# A nanobody against a Fulvivirga beta-flower protein

The starting design was a nanobody seated with all three CDRs and part of its framework against the 5-fold beta-flower protein from Fulvivirga.

Target sequence: MIEVKNNSGQVLFKIENNTLTNNQGQELLFLDDGTVKNAGGRTLLTINGKDAISIMDDKPIISCVDGNIINLSGQVIGKVEGATTQEEMTFGAGGYILLA

Starting design: QVQLQESGGGLVQPGGSLRLSCAASGRIDSNYLGSWFRQAPGKEREFVAVAFGPGGSTFYADSVQGRFTVSRDDAKNTVYLQMNSLKPEDTAVYYCAIELLTSTTETAEYWGQGTQVTVSS

Folding the sequences together gives this model.
Amino acid sequence: MIEVKNNSGQVLFKIENNTLTNNQGQELLFLDDGTVKNAGGRTLLTINGKDAISIMDDKPIISCVDGNIINLSGQVIGKVEGATTQEEMTFGAGGYILLA
Amino acid sequence: QVQLQESGGGLVQPGGSLRLSCAASGRIDSNYLGSWFRQAPGKEREFVAVAFGPGGSTFYADSVQGRFTVSRDDAKNTVYLQMNSLKPEDTAVYYCAIELLTSTTETAEYWGQGTQVTVSS
């Protein structure tokens, strides 16, 4: 069970089976072979290690380092807890920046 | 189905300001990305700005960083682009795009028809 939290410790999203859901149970994002997709299958981000890369301009928009979600200014804005791979952590951070 | 209508374009002098609006018709929830692209004559369409999620994270092309501000008003289903310190190089047709994140249907990306912005003396 992977949880995506803000800095207040509030769980905003959960990840199971490469699927990110909000607290209303809506399945919003899907991890597929290093890409982050919407429900219609369109790629929104690609994952390059610690960085989630926007397909709009091929630039990083968020990072996850040791479970800390780090914005482009270097600020920790949340956490991904319970992930076992870097890809899962970066997916969670990508979900945070797209949805929170 | 969602239809997008841009407005707010026009002729403005260098250094001036314009605010573009992109109103979405149809029912959408707040789980969408709202973005702006532009296309100058003879050039490819290029990314300008995006407003992610209801939390309001925003990202900009380097050429507009610090001058343009993208925002959302989810009560009105509208995405805005505030353009300040306009330069002749900003002259283009500006397009709004919305990507629905919760759609399970085949079409989740919608584009407006564009609005002309001309920056000239």

All structures and binding effects were computed rather than measured. Numbering ran sequentially along each chain, not by an antibody scheme, and residues belong to the binder unless marked as the target's.

CDR2 lay against the target's helical Ile97 and Leu98. CDR3 reached target Leu28, Asn38 and Arg42, while the framework covered target Met56 and formed a salt bridge with target Lys59.

## CDR2 and the target helix

The first candidate, with asparagine in place of Ser57 and aspartate in place of Thr107, was predicted to be strongly favorable. Serine had only rested against target Ile97, whereas asparagine also hydrogen-bonded to the backbone of target Ile97 and Ala100. Gly55 gained a backbone bond to target Leu99, though Phe52 lost contact with target Ile97. Position 107 made no lasting contact either way, so the amide at the helix end was the likelier cause, although it was not tested alone. Both substitutions were kept.

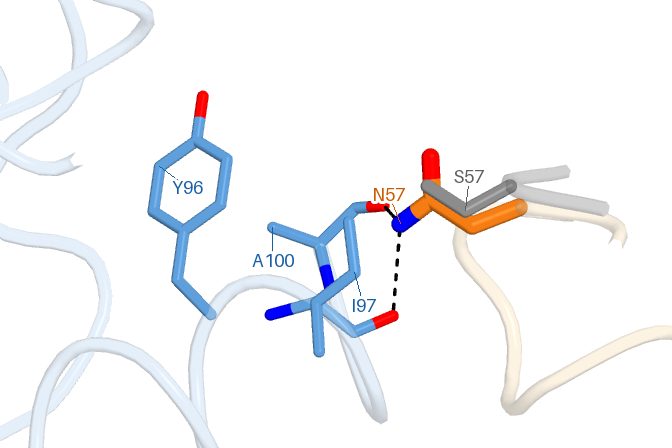
Asparagine (orange) in place of Ser57 (gray), with target Tyr96, Ile97 and Ala100 in blue. The close-ups each come from a single predicted structure, whose polar contacts are dashed; the text counts only contacts that most of the models share.

Histidine in place of Phe52, added to the best design so far, seemed favorable to predicted binding. Phenylalanine had lain against target Ile61 and Leu98. Histidine kept the latter contact and hydrogen-bonded to the backbone of target Ile97, suggesting that a polar ring suited the helix end. It was carried forward.

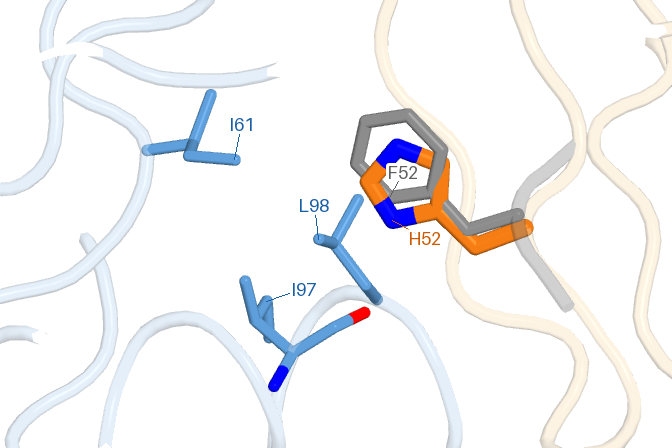
Histidine in place of Phe52, with target Ile61, Ile97 and Leu98.

## The CDRs across the helix and loops

With aspartate in place of Thr102, serine in place of Thr105 and glutamine in place of Ala108, predicted affinity was much lower. Position 102 still grazed target Gln26 and Leu28, position 105 stayed clear, and Gln108 gained a bond to the backbone of target Gly40. Ser35 lost contact with target Met56, but these shifts hardly explained the drop. The set was discarded.

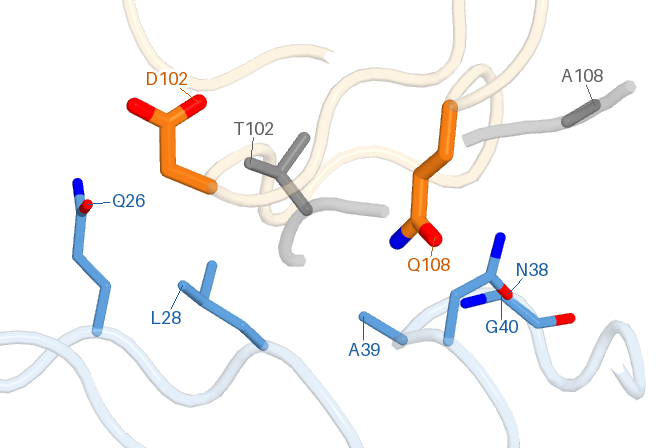
Aspartate in place of Thr102 and glutamine in place of Ala108, with target Gln26, Leu28 and Gly40.

Leucine in place of Gly53 with valine in place of Glu99 was computed to be strongly unfavorable and was dropped. Gly53 had bonded backbone to backbone with target Leu98, and Glu99 had engaged target Asn38, Arg42 and Leu44. The candidate could not be placed reliably, leaving its contacts unknown.

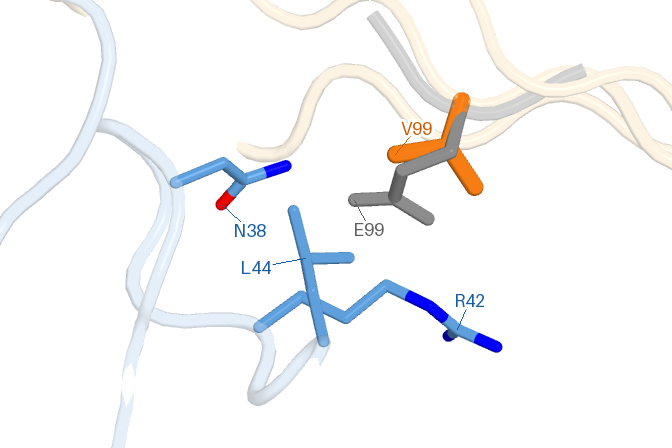
Valine in place of Glu99, with target Asn38, Arg42 and Leu44.

Serine in place of Pro54 appeared highly unfavorable to modelled binding. Proline had pressed against target Leu99, which serine only brushed, and the Gly55 backbone bond to that residue disappeared. The rigid ring probably both supplied nonpolar contact and shaped the turn. Proline stayed.

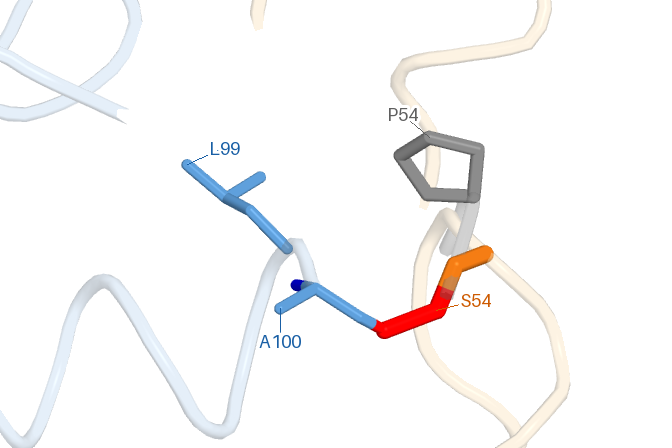
Serine in place of Pro54, with target Leu99 and Ala100.

With serine in place of Asp29, proline in place of Leu33 and leucine in place of Gly53, expected affinity fell sharply, and none was kept. No dependable pose emerged. Removing the Leu33 side chain from target Leu44 and Leu98 may have mattered, as may crowding at position 53.

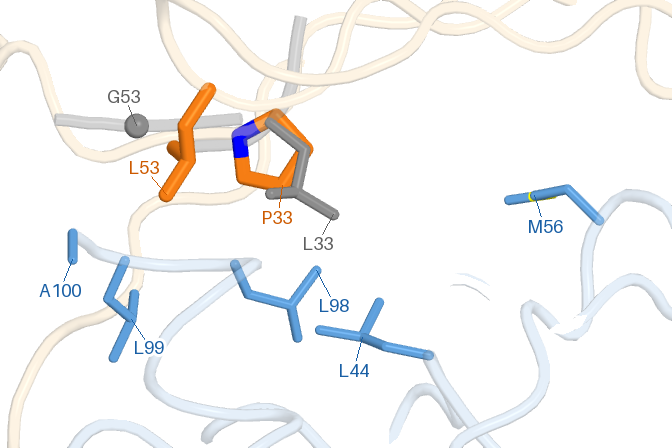
Leucine in place of Gly53 and proline in place of Leu33, with target Leu44, Leu98 and Leu99.

Methionine in place of Leu101 with asparagine in place of Ser103 had essentially no predicted effect. Methionine fitted more closely against target Leu28, Asn38 and Leu44 and made a backbone bond with target Ala39, which position 103 still only skimmed. The closer fit brought no evident benefit, and the pair was not retained.

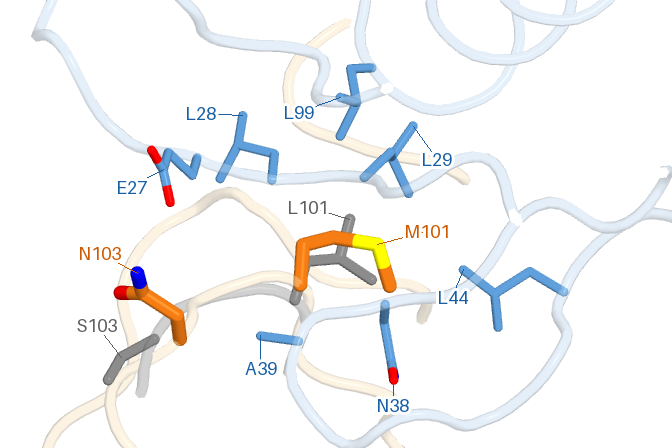
Methionine in place of Leu101 and asparagine in place of Ser103, with target Leu28, Asn38, Ala39 and Leu44.

## Around target Met56

Arginine in place of Val50 with threonine in place of Glu109 seemed very unfavorable to predicted binding. Arginine still met target Met56, but threonine lost the salt bridge to target Arg42, and Ser35, Phe47 and Pro54 also lost contacts. Either the missing charge pair or a bulky charge beside methionine could have been responsible. Both were dropped.

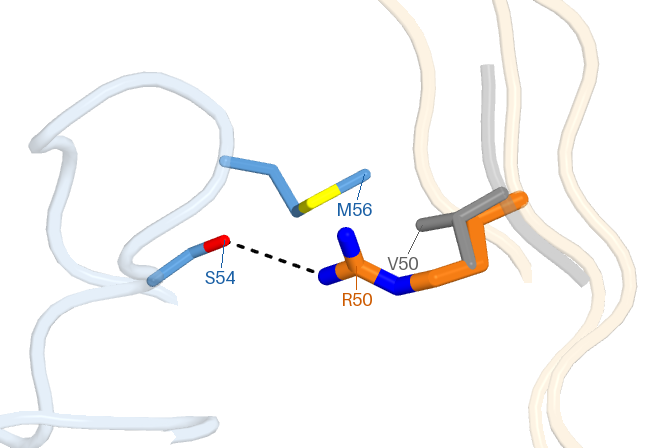
Arginine in place of Val50, with target Ser54 and Met56.

With tryptophan in place of Ser35 and glutamate in place of Val50, computed affinity was far lower. Tryptophan maintained contact with target Met56, while glutamate gave it up. This again suggested that charge suited position 50 poorly, though tryptophan's bulk could have contributed. Neither was kept.

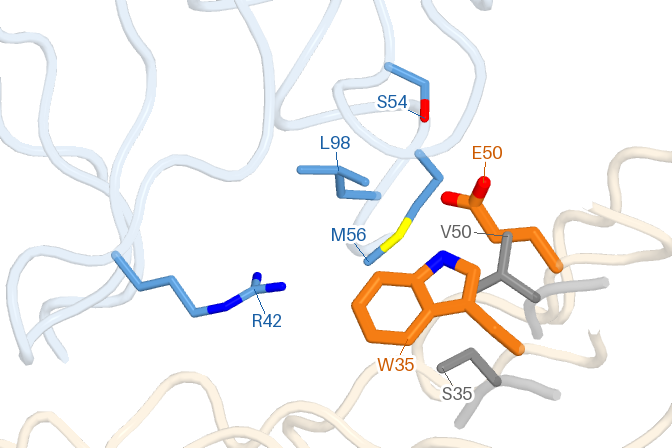
Tryptophan in place of Ser35 and glutamate in place of Val50, with target Ser54, Met56 and Leu98.

## The CDR1 edge

Glycine in place of Asp29 was predicted to be unfavorable. A glancing contact with target Gln26 vanished, and glycine may also have loosened the loop. Aspartate stayed.

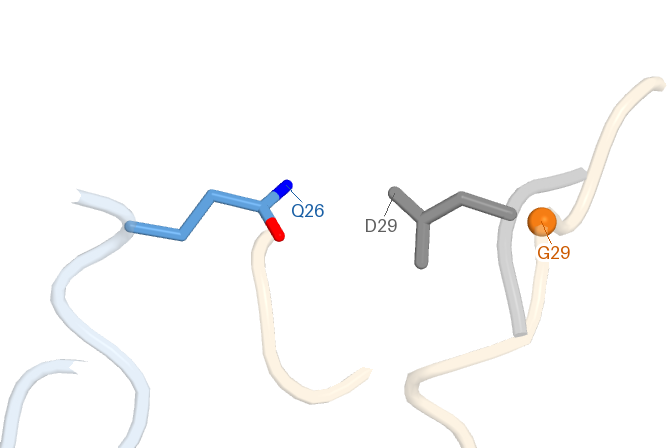
Glycine in place of Asp29, with target Gln26.

## The CDR2 turn and CDR3

Alanine in place of His52, leucine in place of Gly55 and glycine in place of Glu99 together appeared strongly unfavorable to modelled binding and were set aside. The original residues had hydrogen-bonded to target Ile97, Leu99 and Asn38, respectively. Without a trustworthy pose, the cause remained unresolved.

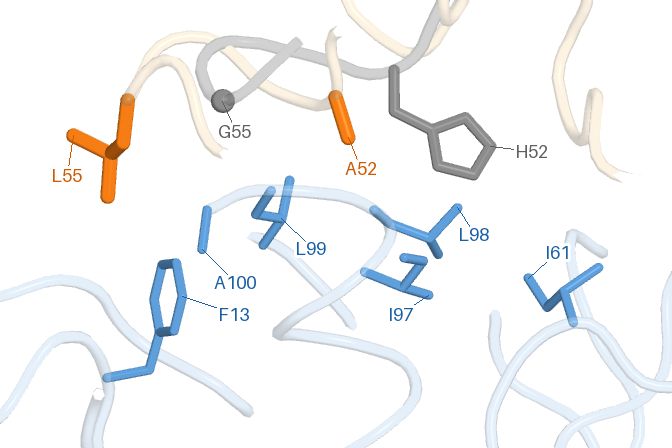
Alanine in place of His52 and leucine in place of Gly55, with target Ile97, Leu98 and Leu99.

With isoleucine in place of Glu99, proline in place of Ser103 and serine in place of Thr105, predicted affinity was higher. Isoleucine lost glutamate's contacts with target Asn38 and Leu44 and its salt bridge to target Arg42, yet still lay against that arginine. Proline settled onto target Ala39, which serine had only grazed, and position 105 remained clear. Nonpolar contact and a stiffer loop may have outweighed the lost polar bonds. All three entered the best design so far.

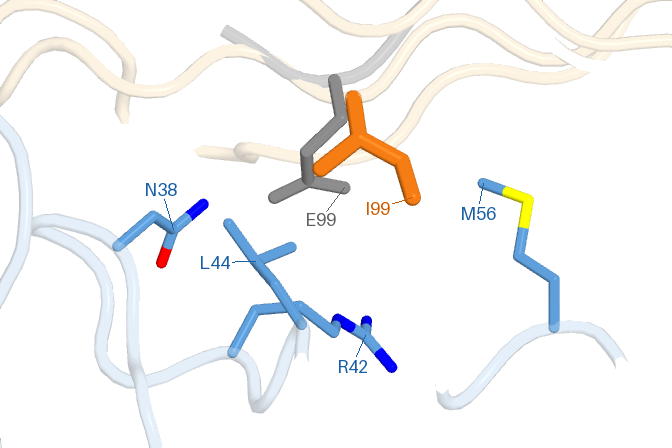
Isoleucine in place of Glu99, with target Asn38, Arg42 and Leu44.

Proline in place of Gly53 with tyrosine in place of Leu101 was computed to be highly unfavorable, gave no reliable pose and was dropped. Proline lacks a backbone NH, which may have disrupted bonding to target Leu98. Tyrosine may also have been too large for leucine's site between target Leu29 and Leu99.

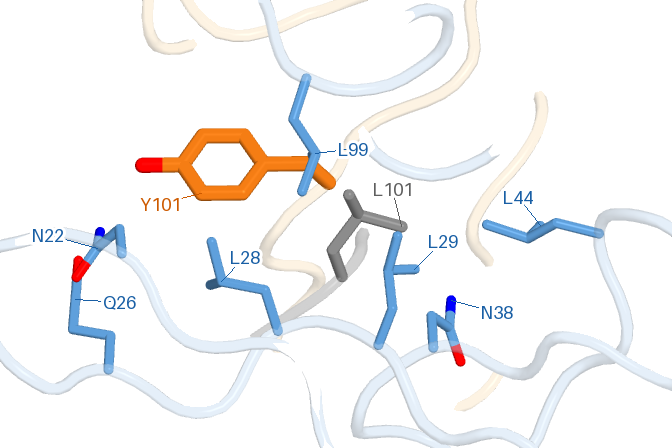
Tyrosine in place of Leu101, with target Leu28, Leu29 and Leu99.

Alanine in place of Ser35, asparagine in place of Gly53 and glutamine in place of Phe59 seemed very unfavorable to predicted binding. Alanine sat closer to target Met56, but positions 52 and 53 lost their bonds to the helix, and Asn31 let go of target Gln26 and Leu28. Glutamine bonded to target Asp57 while abandoning target Leu72 and Ile97, probably a poor exchange on a hydrophobic patch. None was retained.

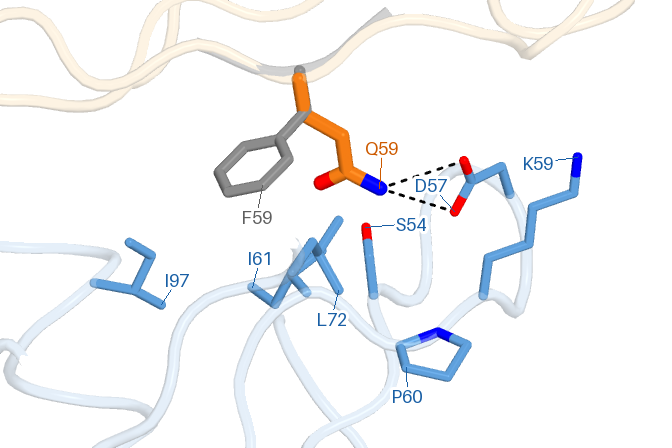
Glutamine in place of Phe59, with target Asp57, Ile61, Leu72 and Ile97.

With aspartate in place of Ser35, leucine in place of Gly53 and valine in place of Leu100, expected affinity was much lower. The candidate had no credible pose and was discarded. Charge near target Met56, crowding at the helix or disturbance of the Leu100 backbone bond to target Asn38 were all possible causes.

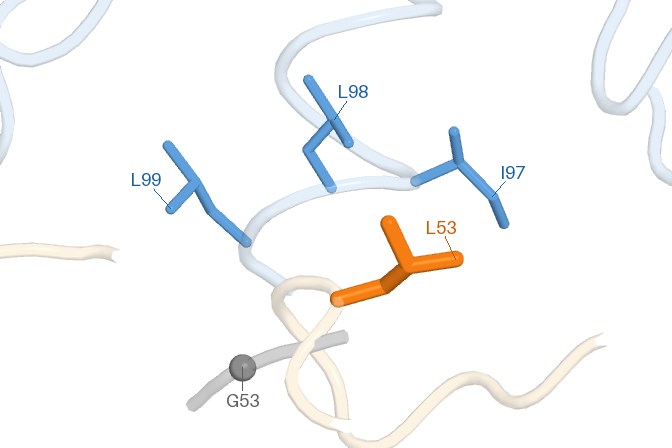
Leucine in place of Gly53, laid onto the earlier design's pose, with target Ile97, Leu98 and Leu99.

Alanine in place of His52 with serine in place of both Asn57 and Pro103 was predicted to be strongly unfavorable. Alanine lost the bond to target Ile97. Ser57 still bonded to that residue but no longer to target Ala100, and Phe59 slipped off target Leu72. Ser103 exchanged contact with target Ala39 for a backbone bond to target Gly40. Thinner bonding at the helix end plausibly contributed, and the set was rejected.

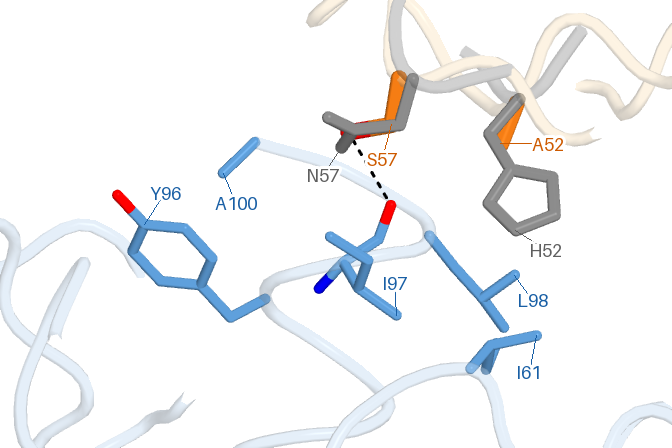
Serine in place of Asn57 and alanine in place of His52, with target Ile97, Leu98 and Ala100.

## The whole interface

The best design overall carried His52, Asn57, Ile99, Pro103, Ser105 and Asp107. It was predicted to bind far better than the start, with a confidently modelled interface.

Final design: QVQLQESGGGLVQPGGSLRLSCAASGRIDSNYLGSWFRQAPGKEREFVAVAHGPGGNTFYADSVQGRFTVSRDDAKNTVYLQMNSLKPEDTAVYYCAIILLTPTSEDAEYWGQGTQVTVSS

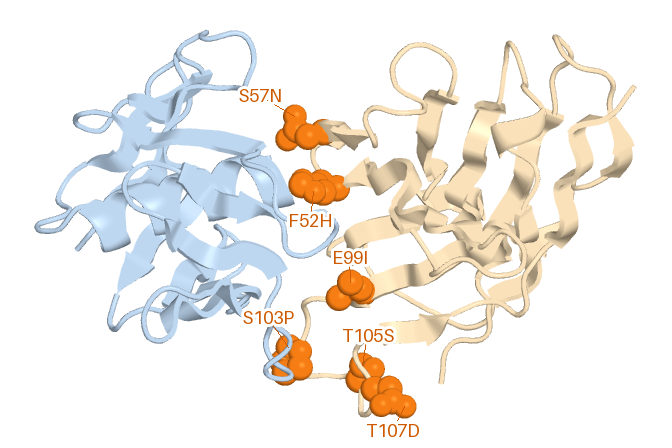
The final complex, with the target pale blue, the binder pale orange and side chains that differ from the start as orange spheres.

The predictions favored a CDR2 that hydrogen-bonded to the backbone at the target's helix end, through histidine at 52, asparagine at 57 and a compact Gly53–Pro54–Gly55 turn. Hydrophobic side chains surrounded these bonds: Phe59 against target Ile61, Leu72 and Ile97, Leu33 and Leu101 against the helix, and Phe37 and Phe47 against target Met56. In CDR3, nonpolar Ile99 and Pro103 were favored as part of a set, with Glu109 still paired to target Arg42.

The predictions argued against serine at 54 and glycine at 29. Less directly, because these came with other substitutions, they also disfavored replacing Gly53, putting charge at 50, shrinking His52 to alanine and making position 59 polar.